Substitutions in a minibinder against a nuclear transport factor 2 family protein

The target is a nuclear transport factor 2 family protein from Actinomycetota.

Target sequence: MAEPEIERLLARYCQRCDDGDWEAFAELFAVDARFVVMGRTSEGRAAIRAFLEGSMPPERRGKHLIAQSDVEVDASGDTAFAVTDFTFVAKVDGGYAITSAGRYHDDLRRDAGGEWRFARREIRFL

Starting binder sequence: SDDLGFEFIQEMFDVQDDIAKNPELRKNYGADLQELMREIERALEEGDEDDDEEDEERKEYEIQRLKKLFKKLKKEVKEILEELKKQ

Every structure and binding outcome here is a computed prediction, with no measurement behind it.

Design 1. Once E41Q is made, the binder is predicted to grip the target about as tightly as the starting sequence, which remains the template (the best design so far). On binder helix 2, Gln41 keeps the contact Glu41 has with target Met38, reaches Arg124 and Phe125, and hydrogen-bonds to the Phe125 backbone. Binder Gln10 loses its hold on target Gly54 and the Phe51 backbone, which may offset the gain.

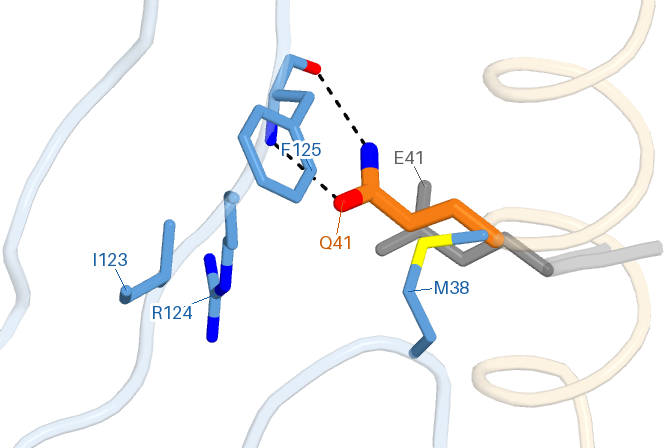
E41Q near target Met38, Arg124 and Phe125, with the old side chain gray, the new one orange and target residues blue. Each close-up shows one of several predicted models, with close polar atoms joined by dashes; the description keeps to bonds found in a majority of the models.

Design 2. If F13Q goes ahead, the template is expected to be the better binder by far. Phe13, on binder helix 1, rests against target Phe51, Ser55 and Phe125. The Gln13 version cannot be placed reliably, but a polar amide is probably a poor replacement for a ring among aromatic neighbours.

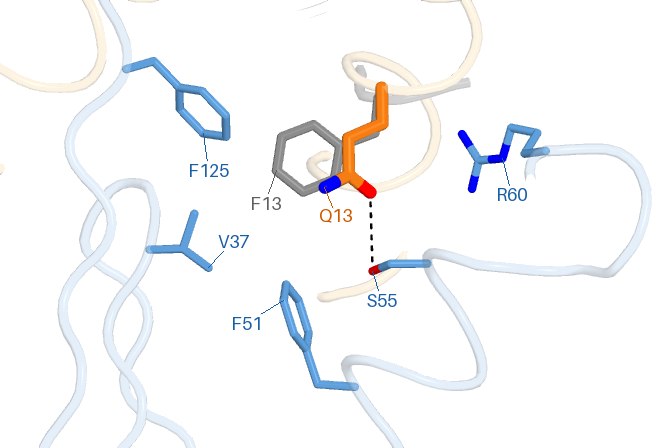
F13Q with target Phe51, Ser55 and Phe125.

Design 3. Predicted binding after D17E and E41R is worse than that of the template. Glu17, on binder helix 1, adds a salt bridge to its contact with target Arg60. Binder Arg41 stays against target Met38 and hydrogen-bonds to the Phe125 backbone, while binder Gln16 bonds to the target Thr99 backbone. These gains do not explain the decline.

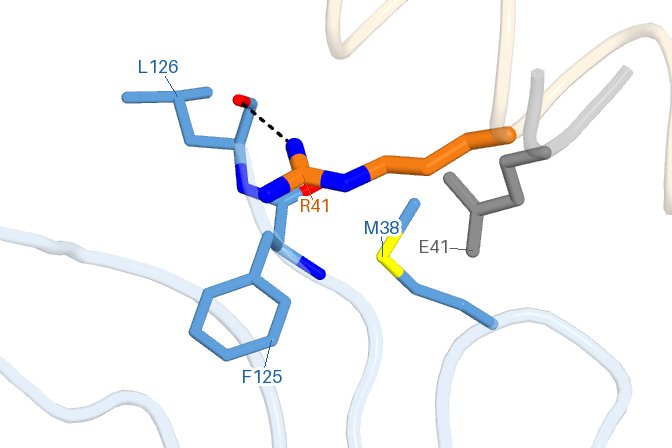
E41R with target Met38, Phe125 and Leu126.

Design 4. Introduced into the template, D17E and E41N produce a predicted loss in binding. The model is too uncertain to show what replaces the contacts of binder Asp17 with target Arg60 and binder Glu41 with target Met38. D17E is shared with design 3, making it a suspect, but it is not tested alone.

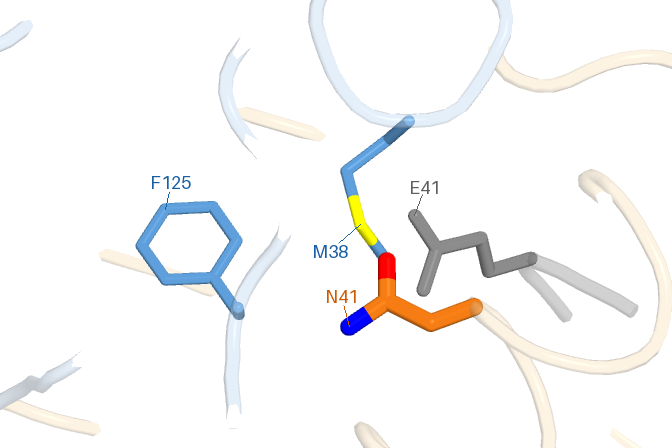
E41N with target Met38 and Phe125.

Design 5. Note on E41L: predicted binding stays put, and the template is unchanged. Binder Leu41 lies against target Met38 as glutamate does, while binder Ile40 loses that contact. Since glutamine is also tolerated, position 41 apparently does not need its charge.

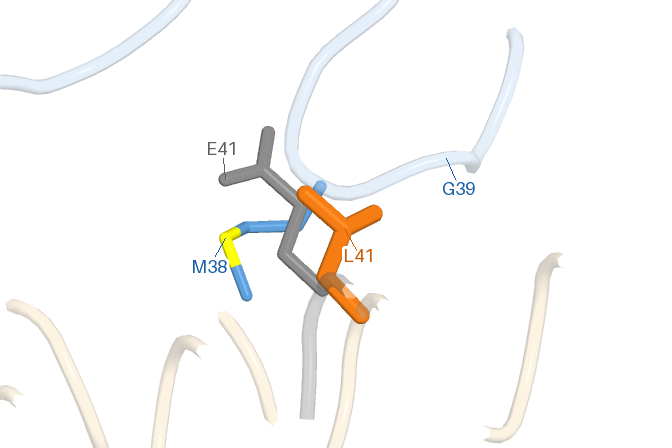
E41L with target Met38 and Gly39.

Design 6. For Q10K, the computed binding call is unchanged relative to the template, which stays. Gln10, on binder helix 1, touches target Gly54 and Ser55 and hydrogen-bonds to the Phe51 backbone, whereas Lys10 keeps only Gly54. Binder Phe13 trades its contact with target Phe51 for a backbone hydrogen bond to Arg60, and binder Asp17 leaves Arg60. The Gln10 hydrogen bond seems dispensable.

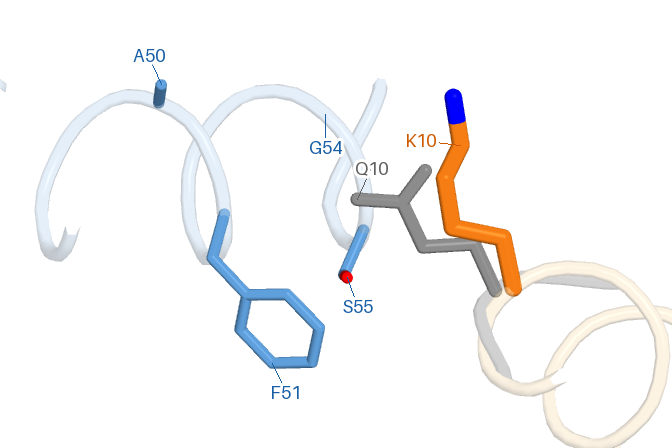
Q10K with target Phe51, Gly54 and Ser55.

Design 7. Once R38K is made, the binder is expected to hold the target about as tightly as the template does, so the template stands. On binder helix 2, Arg38 only grazes target Leu126, and Lys38 grazes Phe125 and Leu126. Binder Gln10 shifts its hydrogen bond from the target Phe51 backbone to that of Ser55 and leaves Gly54. Exchanging positive side chains at the rim plausibly matters little.

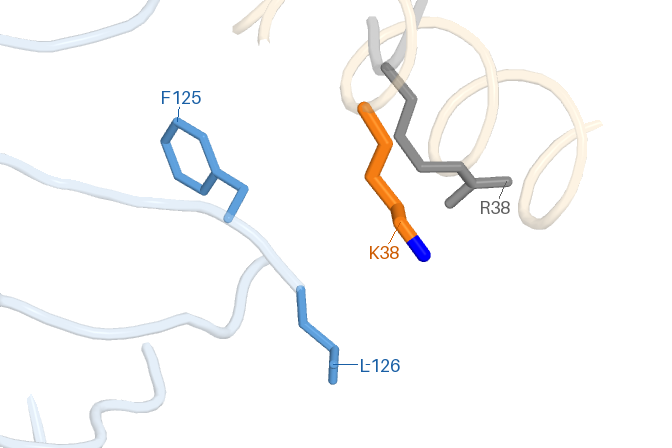
R38K with target Phe125 and Leu126.

Design 8. If D17I goes ahead, the template is predicted to remain the better binder. Binder Ile17 meets target Arg60 as Asp17 does, and binder Gln16 gains a contact with target Thr99. Losing a negative charge beside arginine could hurt, but the designs with Glu17 keep the charge and also decline, so aspartate's short length may matter too.

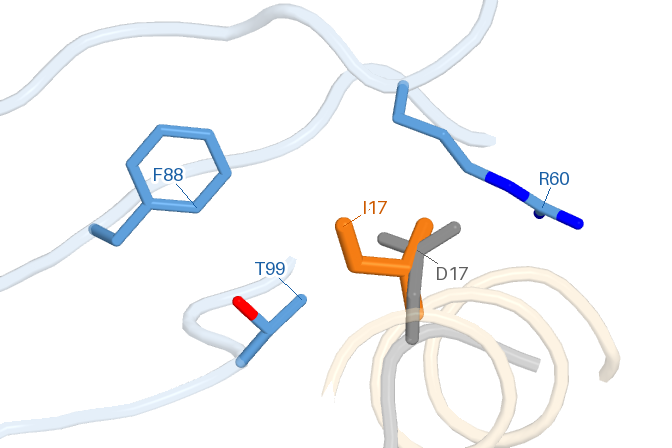
D17I with target Arg60, Phe88 and Thr99.

Design 9. Modelled binding after G5D is better than that of the template. Gly5, on binder helix 1, has no lasting contact with the target, whereas Asp5 lies against target Arg40 and forms a salt bridge with it. The added charge pair is the likely source of the gain. This design becomes the template.

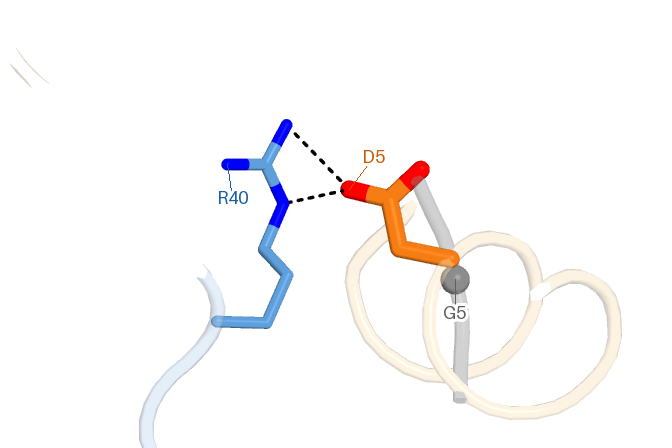
G5D with target Arg40.

Design 10. Introduced into the template, E45I produces a predicted gain in binding. Glu45, on binder helix 2, sits near the similarly negative target Glu122, while neutral Ile45 just brushes target Gly39. Binder Asp48 gains a salt bridge with target Arg40, and binder Gln10 a hydrogen bond to target Ser55. Relief of repulsion probably matters more than the isoleucine's own light contact. E45I is carried forward.

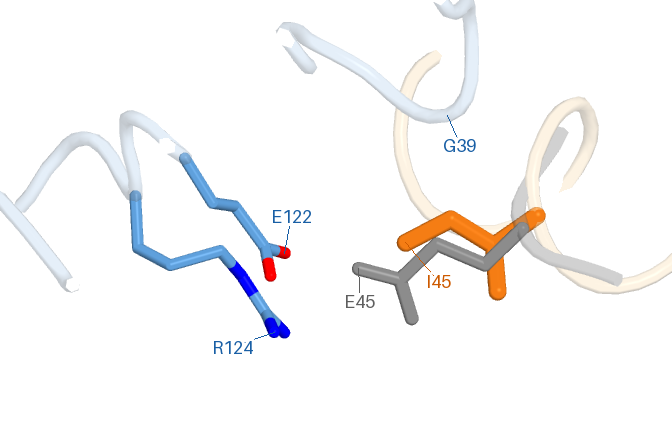
E45I with target Gly39, Glu122 and Arg124.

Design 11. Note on Q10A, D17S and N28K: predicted binding goes down sharply. Binder Ala10 gives up glutamine's hydrogen bonds and close fit along target Phe51, Gly54 and Ser55, and only skims Ser55 and Arg60. Binder position 17, already in light contact, now grazes only target Arg60, and position 28 stays clear of the target. Binder Phe6 loses target Thr41. Shortening residue 10 may contribute, but no substitution is isolated.

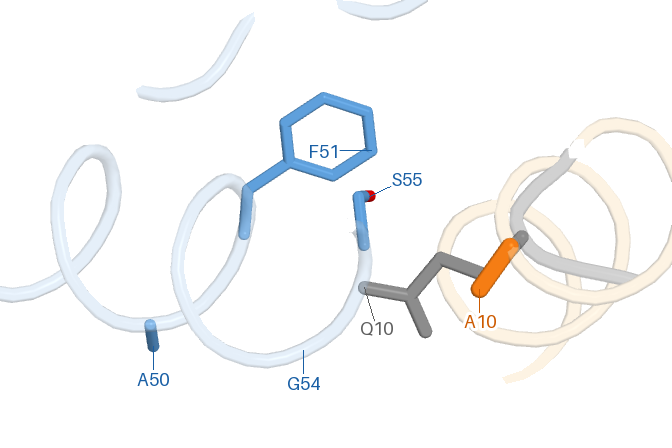
Q10A with target Phe51, Gly54 and Ser55.

Design 12. For F6L with Q10K, the computed binding call is improved relative to the template. Leu6, on binder helix 1, keeps target Arg40 and Phe51 but releases Thr41. Binder Lys10 lies along target Phe51, Gly54 and Ser55 without glutamine's hydrogen bonds. Binder Asp2 now settles against target Arg40, forming a salt bridge, and hydrogen-bonds to the Thr41 backbone. The smaller leucine may make room for it, though Q10K was tested alone only on an earlier template. Both substitutions enter the template.

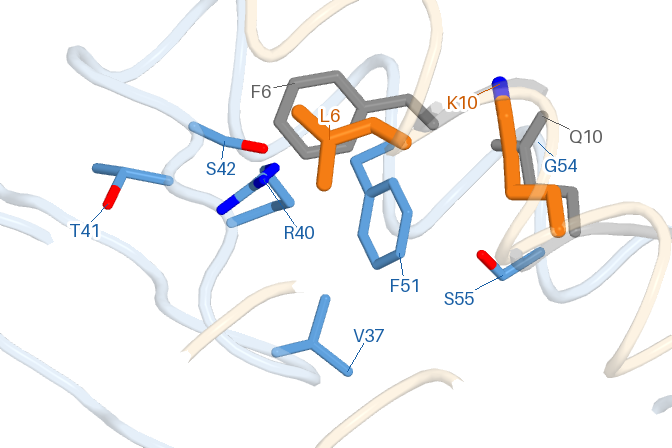
F6L and Q10K with target Arg40, Thr41, Phe51, Gly54 and Ser55.

Design 13. Once K10L and D48E are made, the binder is predicted to grip the target far more loosely than the template does. Binder Leu10 keeps target Gly54 and Ser55 but loses Phe51. On binder helix 2, Glu48 merely brushes target Gly39, without the Arg40 salt bridge of Asp48. Binder Phe13 gains target Ser55, but binder Asp2 lets go of target Arg40 and Thr41. The loss of charge pairing at Arg40 is a plausible cause, with neither substitution singled out.

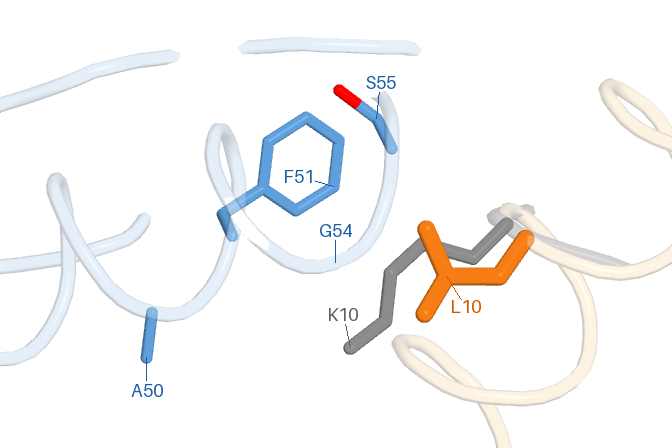
K10L with target Phe51, Gly54 and Ser55.

Design 14. If D2G, M12F and E41K go ahead, the template is expected to be much the better binder. Binder Gly2 loses aspartate's hold on target Arg40 and Thr41. Binder Phe12 and Lys41 both leave target Met38, though Lys41 hydrogen-bonds to the Phe125 backbone. Binder Phe13 picks up target Met38, and binder Leu44 loses its packing against target Arg40. Both target residues appear less well enclosed, and the cost cannot be divided among the substitutions.

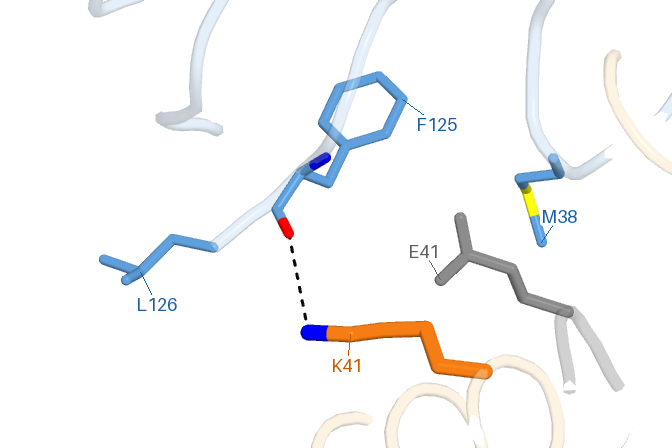
E41K with target Met38, Phe125 and Leu126.

Design 15. Predicted binding after D2H and F13S is far worse than that of the template. No dependable bound model emerges. The substitutions remove the binder aspartate paired with target Arg40 and the ring nestled against target Val37, Phe51 and Phe125. Design 2 suggests that losing the ring could be enough, although D2H may add to the cost.

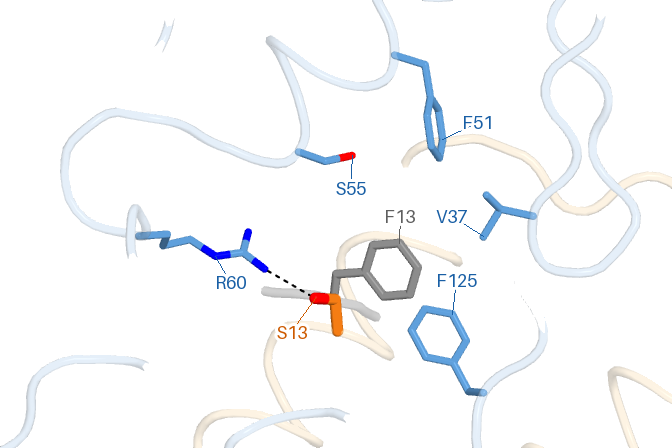
F13S with target Val37, Phe51 and Phe125.

Design 16. Introduced into the template, D14A, R38M and L44W produce a predicted gain in binding. Ala14, on binder helix 1, gives up a salt bridge and only grazes target Arg60. Binder position 38 has no persistent contact before or after. On binder helix 2, Trp44 keeps leucine's packing and backbone hydrogen bond with target Arg40 and also covers target Met38, which binder Met37 now touches as well. The broad ring may account for the gain, but it is not tested alone. All three substitutions are carried forward.

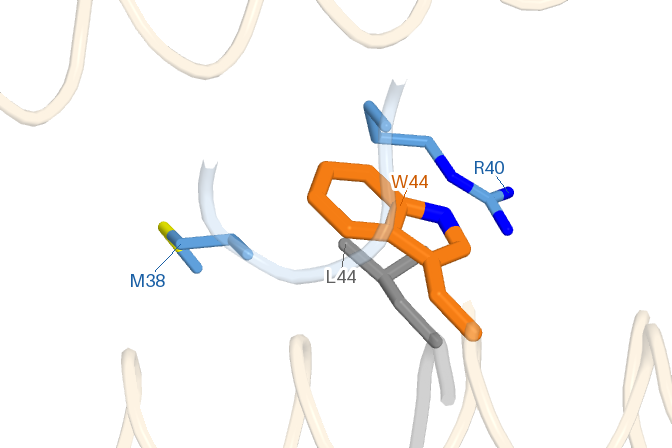
L44W with target Met38 and Arg40.

Design 17. Note on N22S and W44G: predicted binding falls steeply. Binder position 22, in a loop, stays away from the target, and binder Gly44 loses tryptophan's contacts with target Met38 and Arg40. Binder Phe13 gains target Val37, but binder Asp2, Ile45 and Asp48 lose their links to target Thr41, Gly39 and Arg40, respectively. Removing the ring is the likelier cause, and glycine may also loosen the helix.

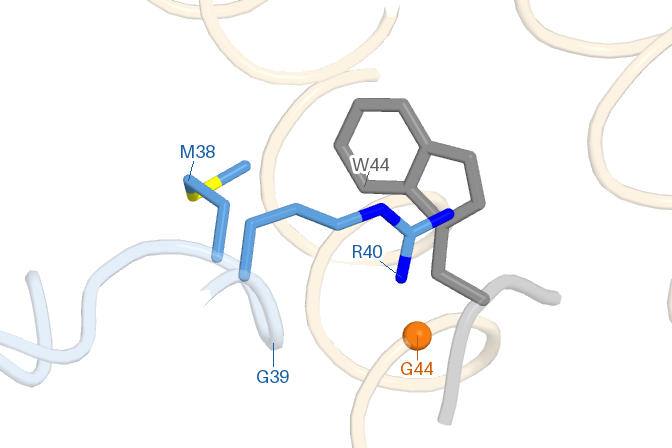
W44G with target Met38, Gly39 and Arg40.

Design 18. For A14W with W44E, the computed binding call is greatly weakened relative to the template. Binder Trp14 presses against target Arg60, which alanine only grazes, and hydrogen-bonds to it and to the Ser55 backbone. Binder Asp17 and Asp18 also form salt bridges with Arg60, and binder Phe13 gains target Val37. Binder Glu44 touches target Gly39 and pairs with Arg40 but leaves Met38, while binder Asp2 loses target Arg40 and Thr41. The new polar links apparently cannot replace that packing and the Asp2 contacts, though either substitution could be responsible.

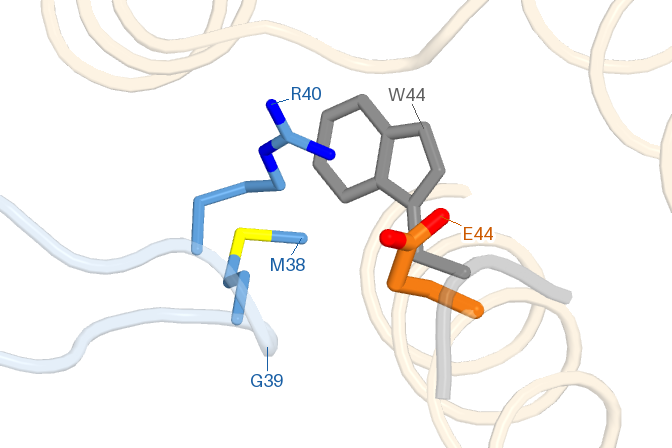
W44E with target Met38, Gly39 and Arg40.

The best design overall is design 16, which carries G5D, F6L, Q10K, D14A, R38M, L44W and E45I. It is predicted to bind far better than the starting binder, with a confidently modelled interface.

Final binder sequence: SDDLDLEFIKEMFAVQDDIAKNPELRKNYGADLQELMMEIERAWIEGDEDDDEEDEERKEYEIQRLKKLFKKLKKEVKEILEELKKQ

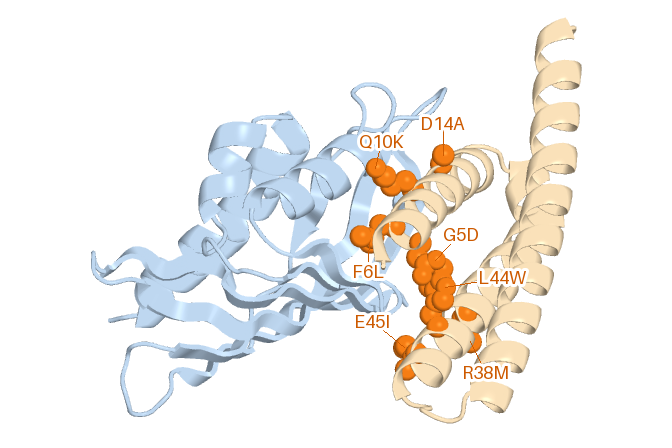
The final complex, with the target pale blue, the binder pale orange and the side chains that differ from the start as orange spheres.

The predictions favor a binder that surrounds target Arg40 with short acidic side chains, here Asp2, Asp5 and Asp48. They also favor nonpolar cover for target Met38, supplied by binder Ile9, Met12, Met37, Ile40 and a large ring at position 44 that reaches Arg40 too. The target's aromatic patch is best served by binder Phe13 against Phe51 and Phe125, with Leu6 and Ile9 also on Phe51. Binder position 10 accepts a long polar side chain, lysine or glutamine, along target Gly54 and Ser55. Beside target Arg60, aspartate fares best at binder position 17, while the salt bridge from position 14 appears expendable. Binder position 41 tolerates glutamate, glutamine or leucine.

The models argue against a polar residue at binder position 13 and an acid at position 45, near target Glu122. With less certainty, since these changes come in combination, they disfavor giving up binder Asp2, Asp48 or Trp44. Extra hydrogen bonds to the target Phe125 backbone or salt bridges to Arg60 bring no predicted net gain in the designs that make them.